# Mutations at the interface between a minibinder and HybG

A histidine set among hydrophobic strand residues marked the site examined here on the hydrogenase maturation factor HybG. The binder was a helical minibinder of 72 residues. All structures and binding outcomes below were predicted computationally, and none was measured.

Target sequence: MCIGVPAKIIEVGEDCHHFASAEVSGVTVKINISLVCEGSPQALVGRWVLLHVGFAMSLLDEEEALNTLEALKTMQMI

Starting binder sequence: SPERRQLVLEAFDAFIADVNAMPLSNPKAIRLFLKQMVRFIRQQPEERDEIIRRFREKVPSPEVIKMFDELL

Predicted complex (target, then binder):
């Protein structure tokens, strides 16, 4: 079972086809941003995304991301 | 693009598989996951109708479908 986990984008490449670096609970992972990236990926730096199966699936605002992380921790899913 | 559309549909099929693997005794977890799926659907307007049809076809629980419909 692989539930989506909020991640914060910390570094991006030159265009939407390059992987981005995102932080998940202190761990940096490379993720595919093609589903959320439009035009320049630089606008994604600092933004929260829902990470599922190596993809940024959707954009989250910070309140949604933090609430989701808390819910996942409470249910012991992360 | 046809490549983007295939990625969208494959990502959603993975969501469906994950929701079907959840025990029905944990409705809060199911609801959280359904919110994630609905947020994804809202960002994919071209695939929305196909995605919803796949969800209703592949999810056996009427209770889960009802929660999904409430969140749409």
């Amino acid at each position: 079972m692989c539930i989506g986990v909020p991640a914060k984008i910390i570094e991006v490449g030159e265009d939407c086809h390059h992987f981005a670096s995102a932080e998940v609970s202190g761990v940096t992972v490379k993720i595919n941003i093609s589903l959320v990236c439009e035009g320049s990926p630089q606008a994604l730096v600092g933004r929260w995304v829902l990470l599922h199966v190596g993809f940024a699936m959707s954009l989250l605002d910070e309140e949604e991301a933090l609430n989701t992380l808390e819910a996942l921790k409470t249910m012991q899913m992360i | 693009s046809p490549e983007r559309r295939q990625l969208v549909l494959e990502a959603f099929d993975a969501f469906i598989a994950d929701v079907n693997a959840m025990p029905l005794s944990n409705p809060k977890a199911i609801r959280l996951f359904l919110k994630q799926m609905v947020r994804f659907i809202r960002q994919q307007p071209e695939e929305r109708d196909e995605i919803i049809r796949r969800f209703r076809e592949k999810v056996p629980s009427p209770e889960v479908i009802k929660m999904f419909d409430e969140l749409l």

In the starting model, that histidine, target H52, formed a hydrogen bond with binder D18 and lay against binder F15, both on helix 1. Binder helix 2 ran from target I3, L72 and M75 at one end to target M57 and S58 at the other. Each mutant was made from, and compared with, the best design so far, termed the reference. All mutations were in the binder.

## Helix 1 and the periphery

The R4E/A14G mutant, altered twice in helix 1, was predicted to bind worse than the starting design. R4 had grazed target S34 and L35, and A14 had grazed target H52. The mutant could not be placed reliably on HybG. Glycine may have loosened the helix, or the charge reversal may have been unfavorable, but the two effects were not separated.

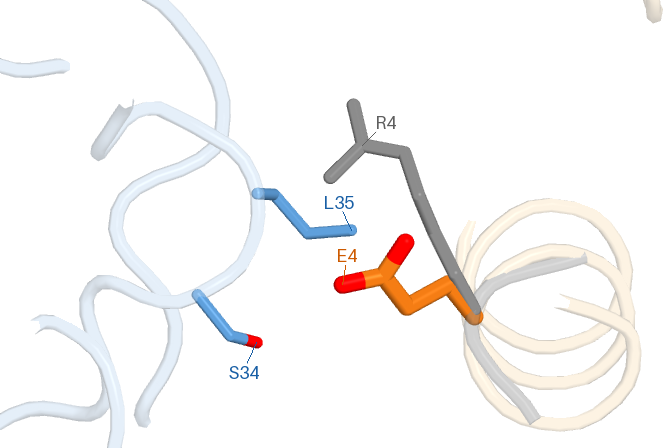
R4E overlaid on the reference pose near target S34 and L35, with the old side chain in gray, the new one in orange and target residues in blue. In every panel, a dashed line is a polar contact in that particular model; the text counts only contacts that most of the models share.

E46K, in helix 3, was predicted to bind better and became the reference. Neither the glutamate nor the lysine made a persistent contact with HybG, so the contacts did not explain the gain. An effect of charge within the binder or at longer range was possible.

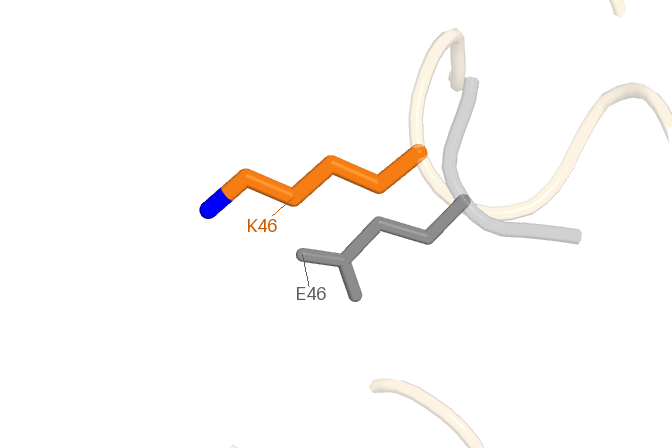
E46K, with no target residue near enough to be drawn.

With A14V in helix 1, predicted binding was essentially unchanged, and the mutation was not retained. Alanine had only skimmed target H52 and V53, whereas valine rested against H52. There appeared to be room for a small branched side chain, but no benefit from the closer contact.

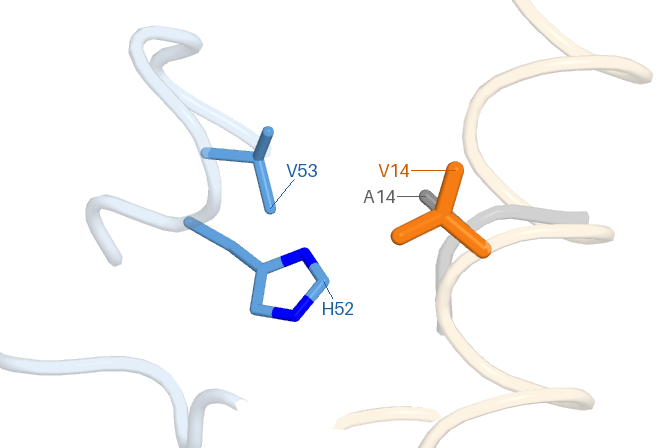
A14V beside target H52 and V53.

## Contacts around the target's N-terminus

The helix 2 double mutant Q36I/Q43V was predicted to bind far worse. Q36 had lain against target G4 and L50 and hydrogen-bonded to the G4 backbone, while Q43 had contacted target S58 and L59 and bonded to the L59 backbone. No dependable binding mode emerged for the mutant. Aliphatic side chains cannot form either bond, and β-branched residues suit helices less well than glutamine, although the loss could not be assigned to one position.

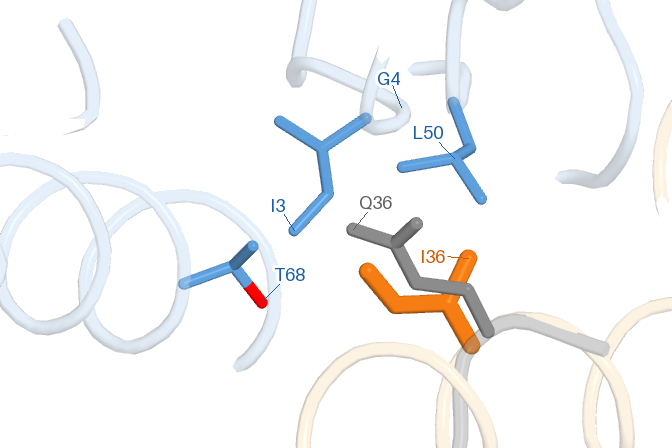
Q36I overlaid on the reference pose, with target I3, G4, L50 and T68.

Combining A14L in helix 1 with L32F in helix 2 gave a mutant predicted to bind much worse. L32 had occupied a hydrophobic patch formed by target I3, L72 and M75, and A14 had sat at the edge of target H52 and V53. The mutant's position on HybG was uncertain. Both mutations added bulk, so crowding at either site was a plausible cause.

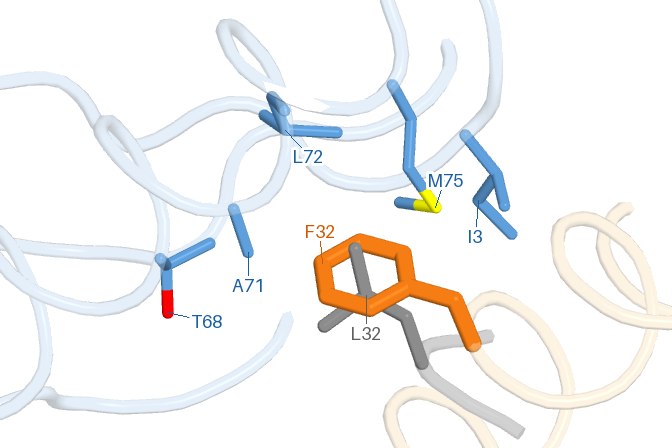
L32F among target I3, T68, A71, L72 and M75.

D18L alone, in helix 1, was predicted to bind far worse. The aspartate had contacted target C2 and hydrogen-bonded to target H52, and with leucine the complex was no longer modelled with confidence. Leucine is broadly similar in shape but has no polar side-chain atoms, which suggested that the carboxylate mattered.

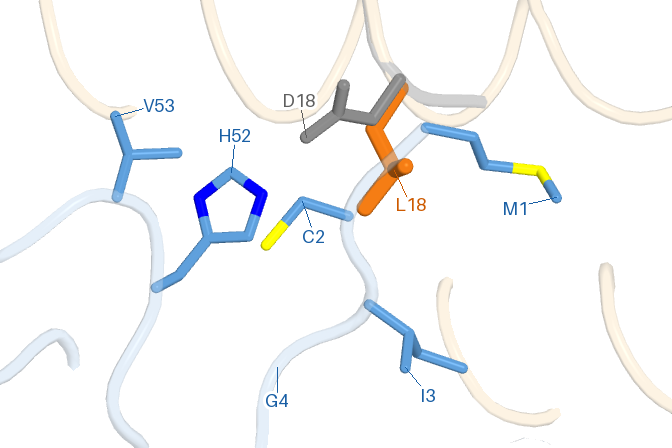
D18L overlaid on the reference pose, with target M1 to G4, H52 and V53.

Arginine at the same position, D18R, was also predicted to bind far worse, and D18 was kept. No convincing arrangement replaced the contacts with target C2 and H52. Polarity alone was apparently insufficient: arginine is long, positive and a hydrogen-bond donor, whereas aspartate is short, negative and an acceptor.

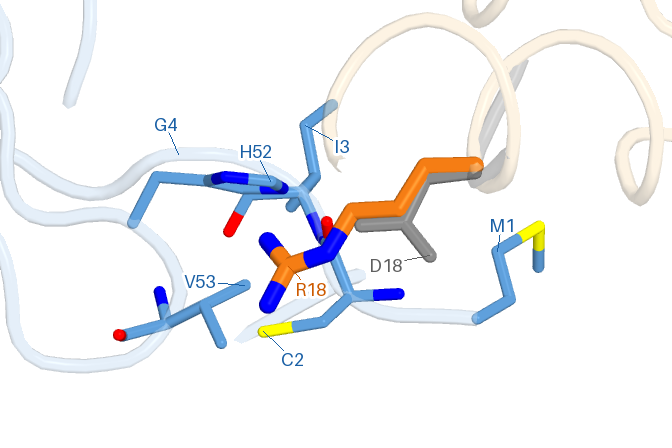
D18R overlaid on the reference pose, near target M1 to G4, H52 and V53.

## The strand surface around target H52 and M57

A11E, in helix 1, made no appreciable difference to predicted binding and was not carried forward. Glutamate preserved alanine's contact with target M57, reached target L35 and formed a hydrogen bond to target H52. Binder F40 also came against L35. The cost of partly burying a charge may have offset these additions.

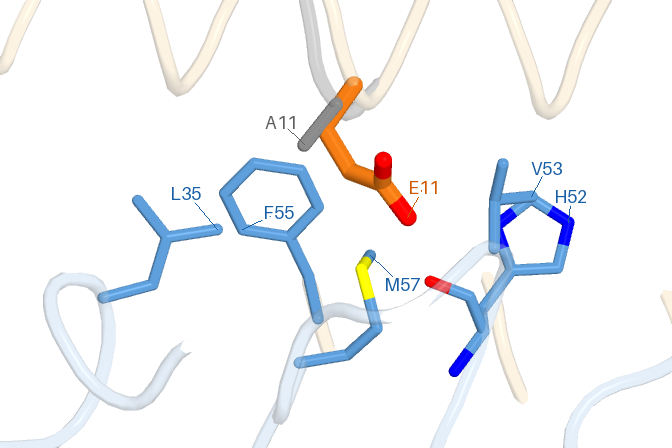
A11E with target L35, H52, V53, F55 and M57.

The helix 2 mutant Q43S was predicted to bind about as well as the reference, which stayed in place. Serine gave up the contacts with target S58 and L59, including the backbone hydrogen bond, and only brushed target M57, while binder F40 gained contact with target L35. The bond to L59 thus seemed dispensable here, which cast suspicion on Q36I in the earlier double mutant, although valine at 43 was never examined alone.

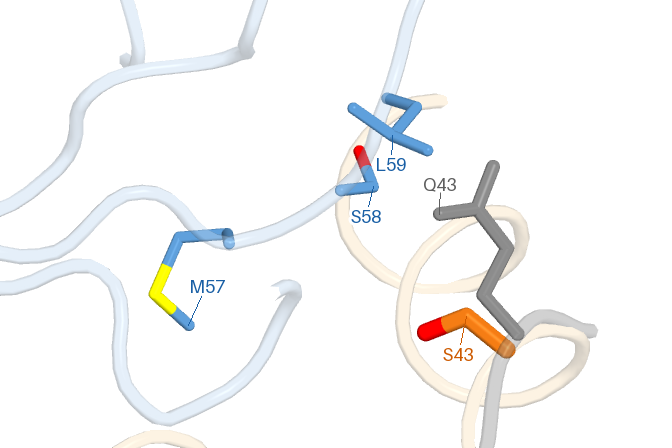
Q43S alongside target M57, S58 and L59.

F15M/V19L, both in helix 1, was predicted to bind far better and was adopted as the reference. Methionine lay against target H52 and M57 as phenylalanine had, and position 19 had no lasting target contact before or after. Binder F33 newly contacted H52. A flexible methionine and a helix-favoring leucine may have let the binder's helices settle more favorably, but neither mutation was isolated.

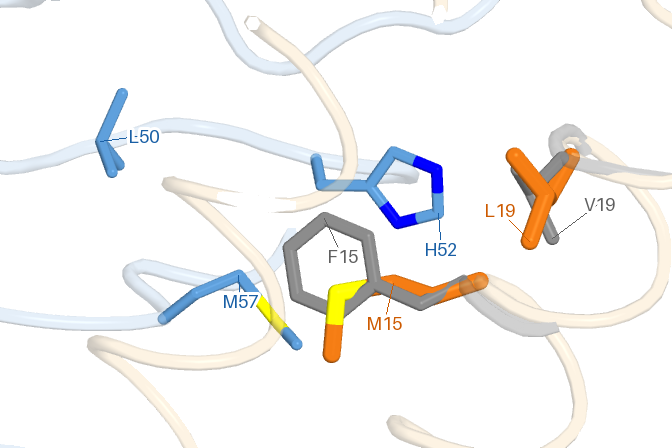
F15M and V19L, with target L50, H52 and M57.

Predicted binding held steady with F33L in helix 2, and phenylalanine was retained. Leucine kept the contact with target I3 but not that with target H52. Binder M15 also lost touch with H52, while binder M22 reached I3. Nonpolar contact with the histidine therefore seemed unlikely to be the whole explanation for the preceding gain.

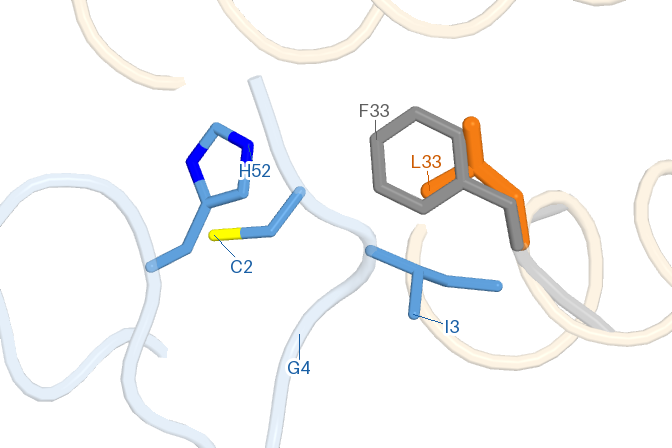
F33L near target C2, I3, G4 and H52.

M15F/Q43H was predicted to bind comparably to the reference and did not replace it. The restored F15 contacted target H52 and M57, and binder H43 reproduced glutamine's contact with target S58 and its bond to the target L59 backbone. Binder D18 gained contact with target M1, and binder F33 lost contact with H52. Tolerance of the reversion hinted that L19 contributed to the earlier gain, although compensation by H43 could not be excluded.

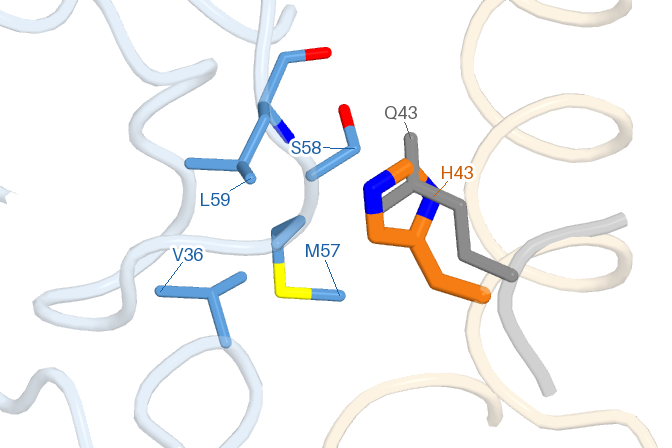
Q43H with target V36, M57, S58 and L59.

The D18V mutant was predicted to bind much worse. D18 had still been touching target C2 and hydrogen-bonding to target H52, and the valine mutant had no well-defined placement. As with leucine and arginine, the simplest inference was that this site needed a short hydrogen-bond acceptor.

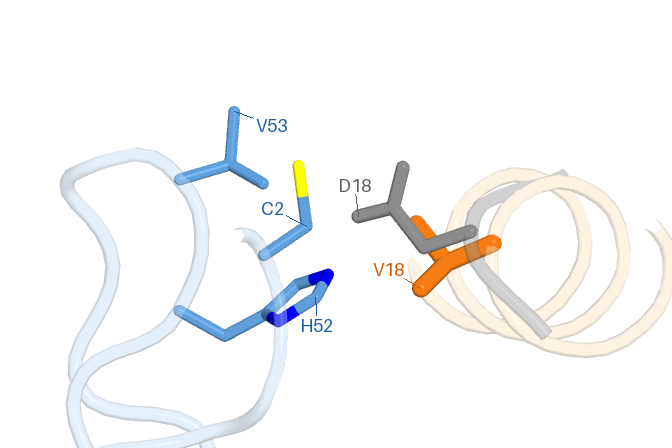
D18V beside target C2, H52 and V53.

## Helix 2 and the adjoining scaffold

R39T, in helix 2, was predicted to bind far better and became the reference. Arginine had lain along target S58 and L60 and formed a salt bridge with target E64, whereas threonine made only glancing contact with S58. The contacts alone did not account for the improvement. Exposed salt bridges often contribute little, and ordering and desolvating a long arginine may have cost more than this one returned.

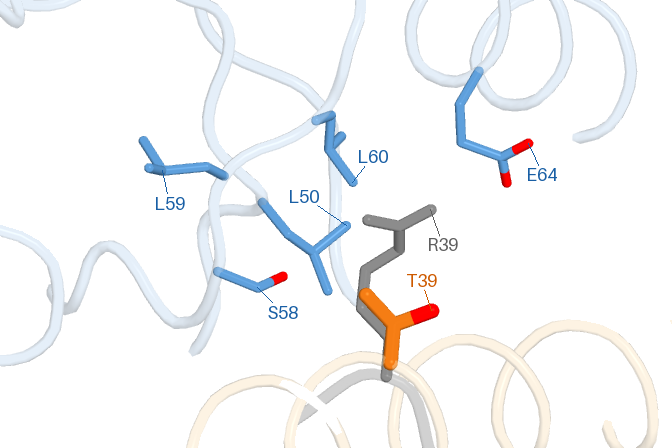
R39T with target L50, S58, L59, L60 and E64.

Shortening the side chain at 36 by one methylene, Q36N, gave a mutant predicted to bind worse. Asparagine still touched target L50 but lost both the packing and the backbone hydrogen bond at target G4, probably for lack of reach. Elsewhere, binder D18 shifted its packing from target C2 to H52, and binder R4 gained a bond to the target S34 backbone and contact with target L35. These changes evidently did not compensate.

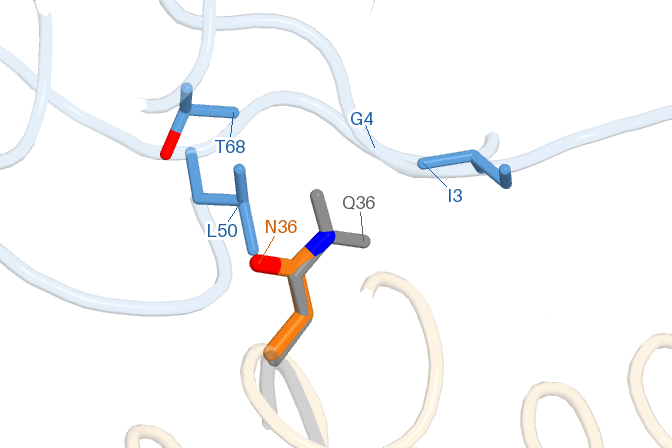
Q36N among target I3, G4, L50 and T68.

Q43W was predicted to bind far worse. Tryptophan spread over target V36, S58 and L59, and binder F40 reached target L35, but the hydrogen bond to the L59 backbone disappeared. Serine had lost that bond without penalty in an earlier reference, and histidine had been tolerated in a double mutant, so the bulk of the indole was the likelier problem.

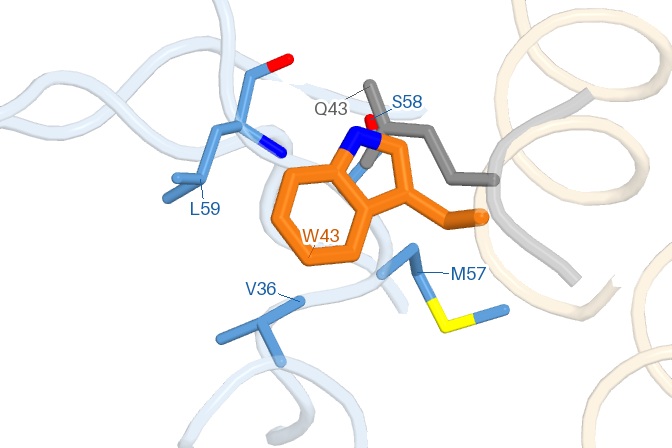
Q43W alongside target V36, M57, S58 and L59.

The I51L/P60K mutant, altered in helix 3 and a loop, showed no clear change in predicted binding and was set aside. Neither position engaged HybG consistently before or after mutation, in keeping with the neutral outcome.

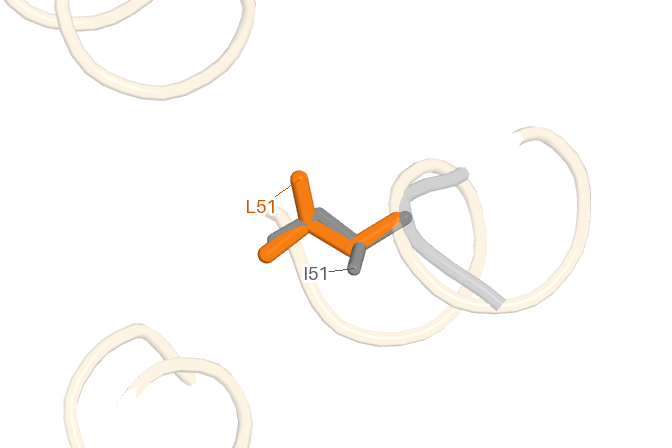
I51L, with no target residue within drawing range.

For K28V/Q36Y, both in helix 2, predicted binding was far worse. Valine sat against target M75, which lysine had scarcely reached. Tyrosine preserved the bond to the target G4 backbone and the contacts with G4 and L50, and extended to target T68, while binder R4 gained a bond to the target S34 backbone. The contacts offered no obvious explanation. Strain from accommodating the ring, or the replacement of a helical lysine by valine, could have been responsible.

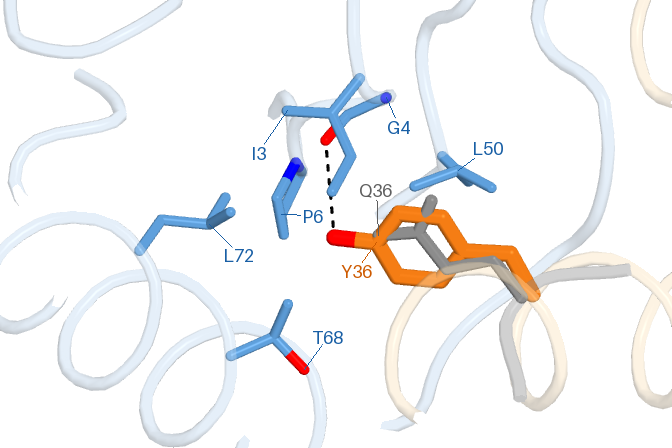
Q36Y with target I3, G4, P6, L50, T68 and L72.

A29F/Q43S, at opposite ends of helix 2, was predicted to bind worse. A29 had contacted target M77, and phenylalanine additionally reached target I3 and M75. Serine lost the bond to the target L59 backbone and only skimmed target M57 and S58. The earlier neutrality of Q43S pointed toward the added bulk at 29, but the reference had since changed, and Q43 might have mattered more without R39.

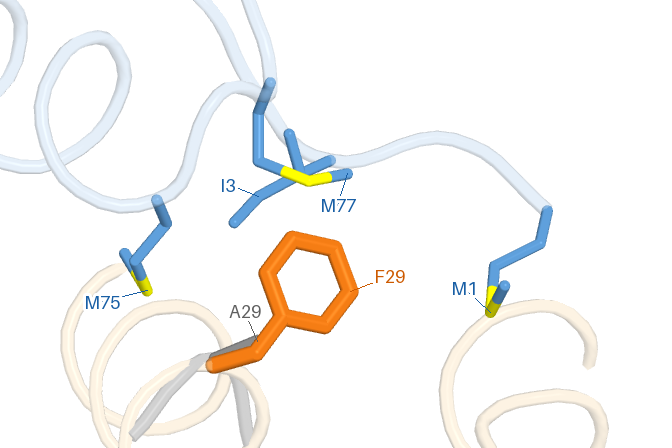
A29F near target M1, I3, M75 and M77.

## The interface as a whole

The best design overall carried F15M/V19L/R39T/E46K. It was predicted to bind far better than the starting design, and its interface was modelled with confidence.

Final binder sequence: SPERRQLVLEAFDAMIADLNAMPLSNPKAIRLFLKQMVTFIRQQPKERDEIIRRFREKVPSPEVIKMFDELL

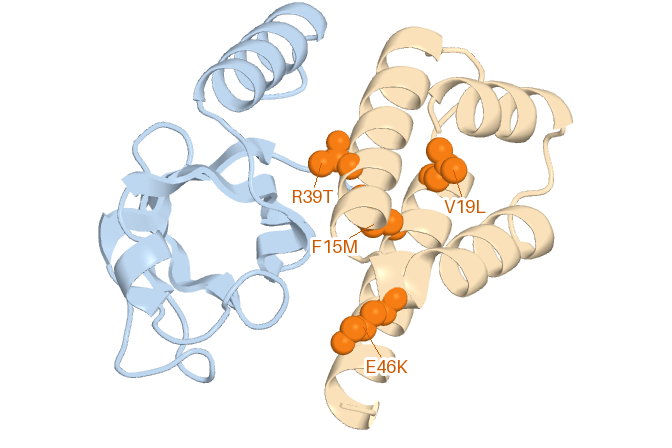
The final complex, with HybG in pale blue, the binder in pale orange and side chains that differ from the start as orange spheres.

The predictions favored two well-fitted polar side chains within a largely hydrophobic interface. One was aspartate at binder position 18, hydrogen-bonded to target H52, for which leucine, valine and arginine were all poor substitutes. The other was glutamine at 36, long enough to bond to the target G4 backbone where asparagine fell short.

Around them, binder L7 and V8 covered target L35, and binder A11, M15 and F40 covered target M57. Binder L32 and F33 met target I3, with L32 also reaching target L72. Several of these positions were never varied, but 15 and 33 appeared to accept either aromatic or nonaromatic hydrophobic residues. The models preferred the M15/L19 pair to the starting residues, threonine to the salt-bridging arginine at 39, and lysine to glutamate at 46, away from the interface. Position 43 was best served by a small or medium polar side chain.

The predictions disfavored tryptophan at 43 and, less certainly because the mutations came in pairs, glycine or leucine at 14, aromatic rings at 29, 32 and 36, and isoleucine at 36. Overall, they favored keeping the bonds to target H52 and G4 over enlarging side chains to touch more of HybG.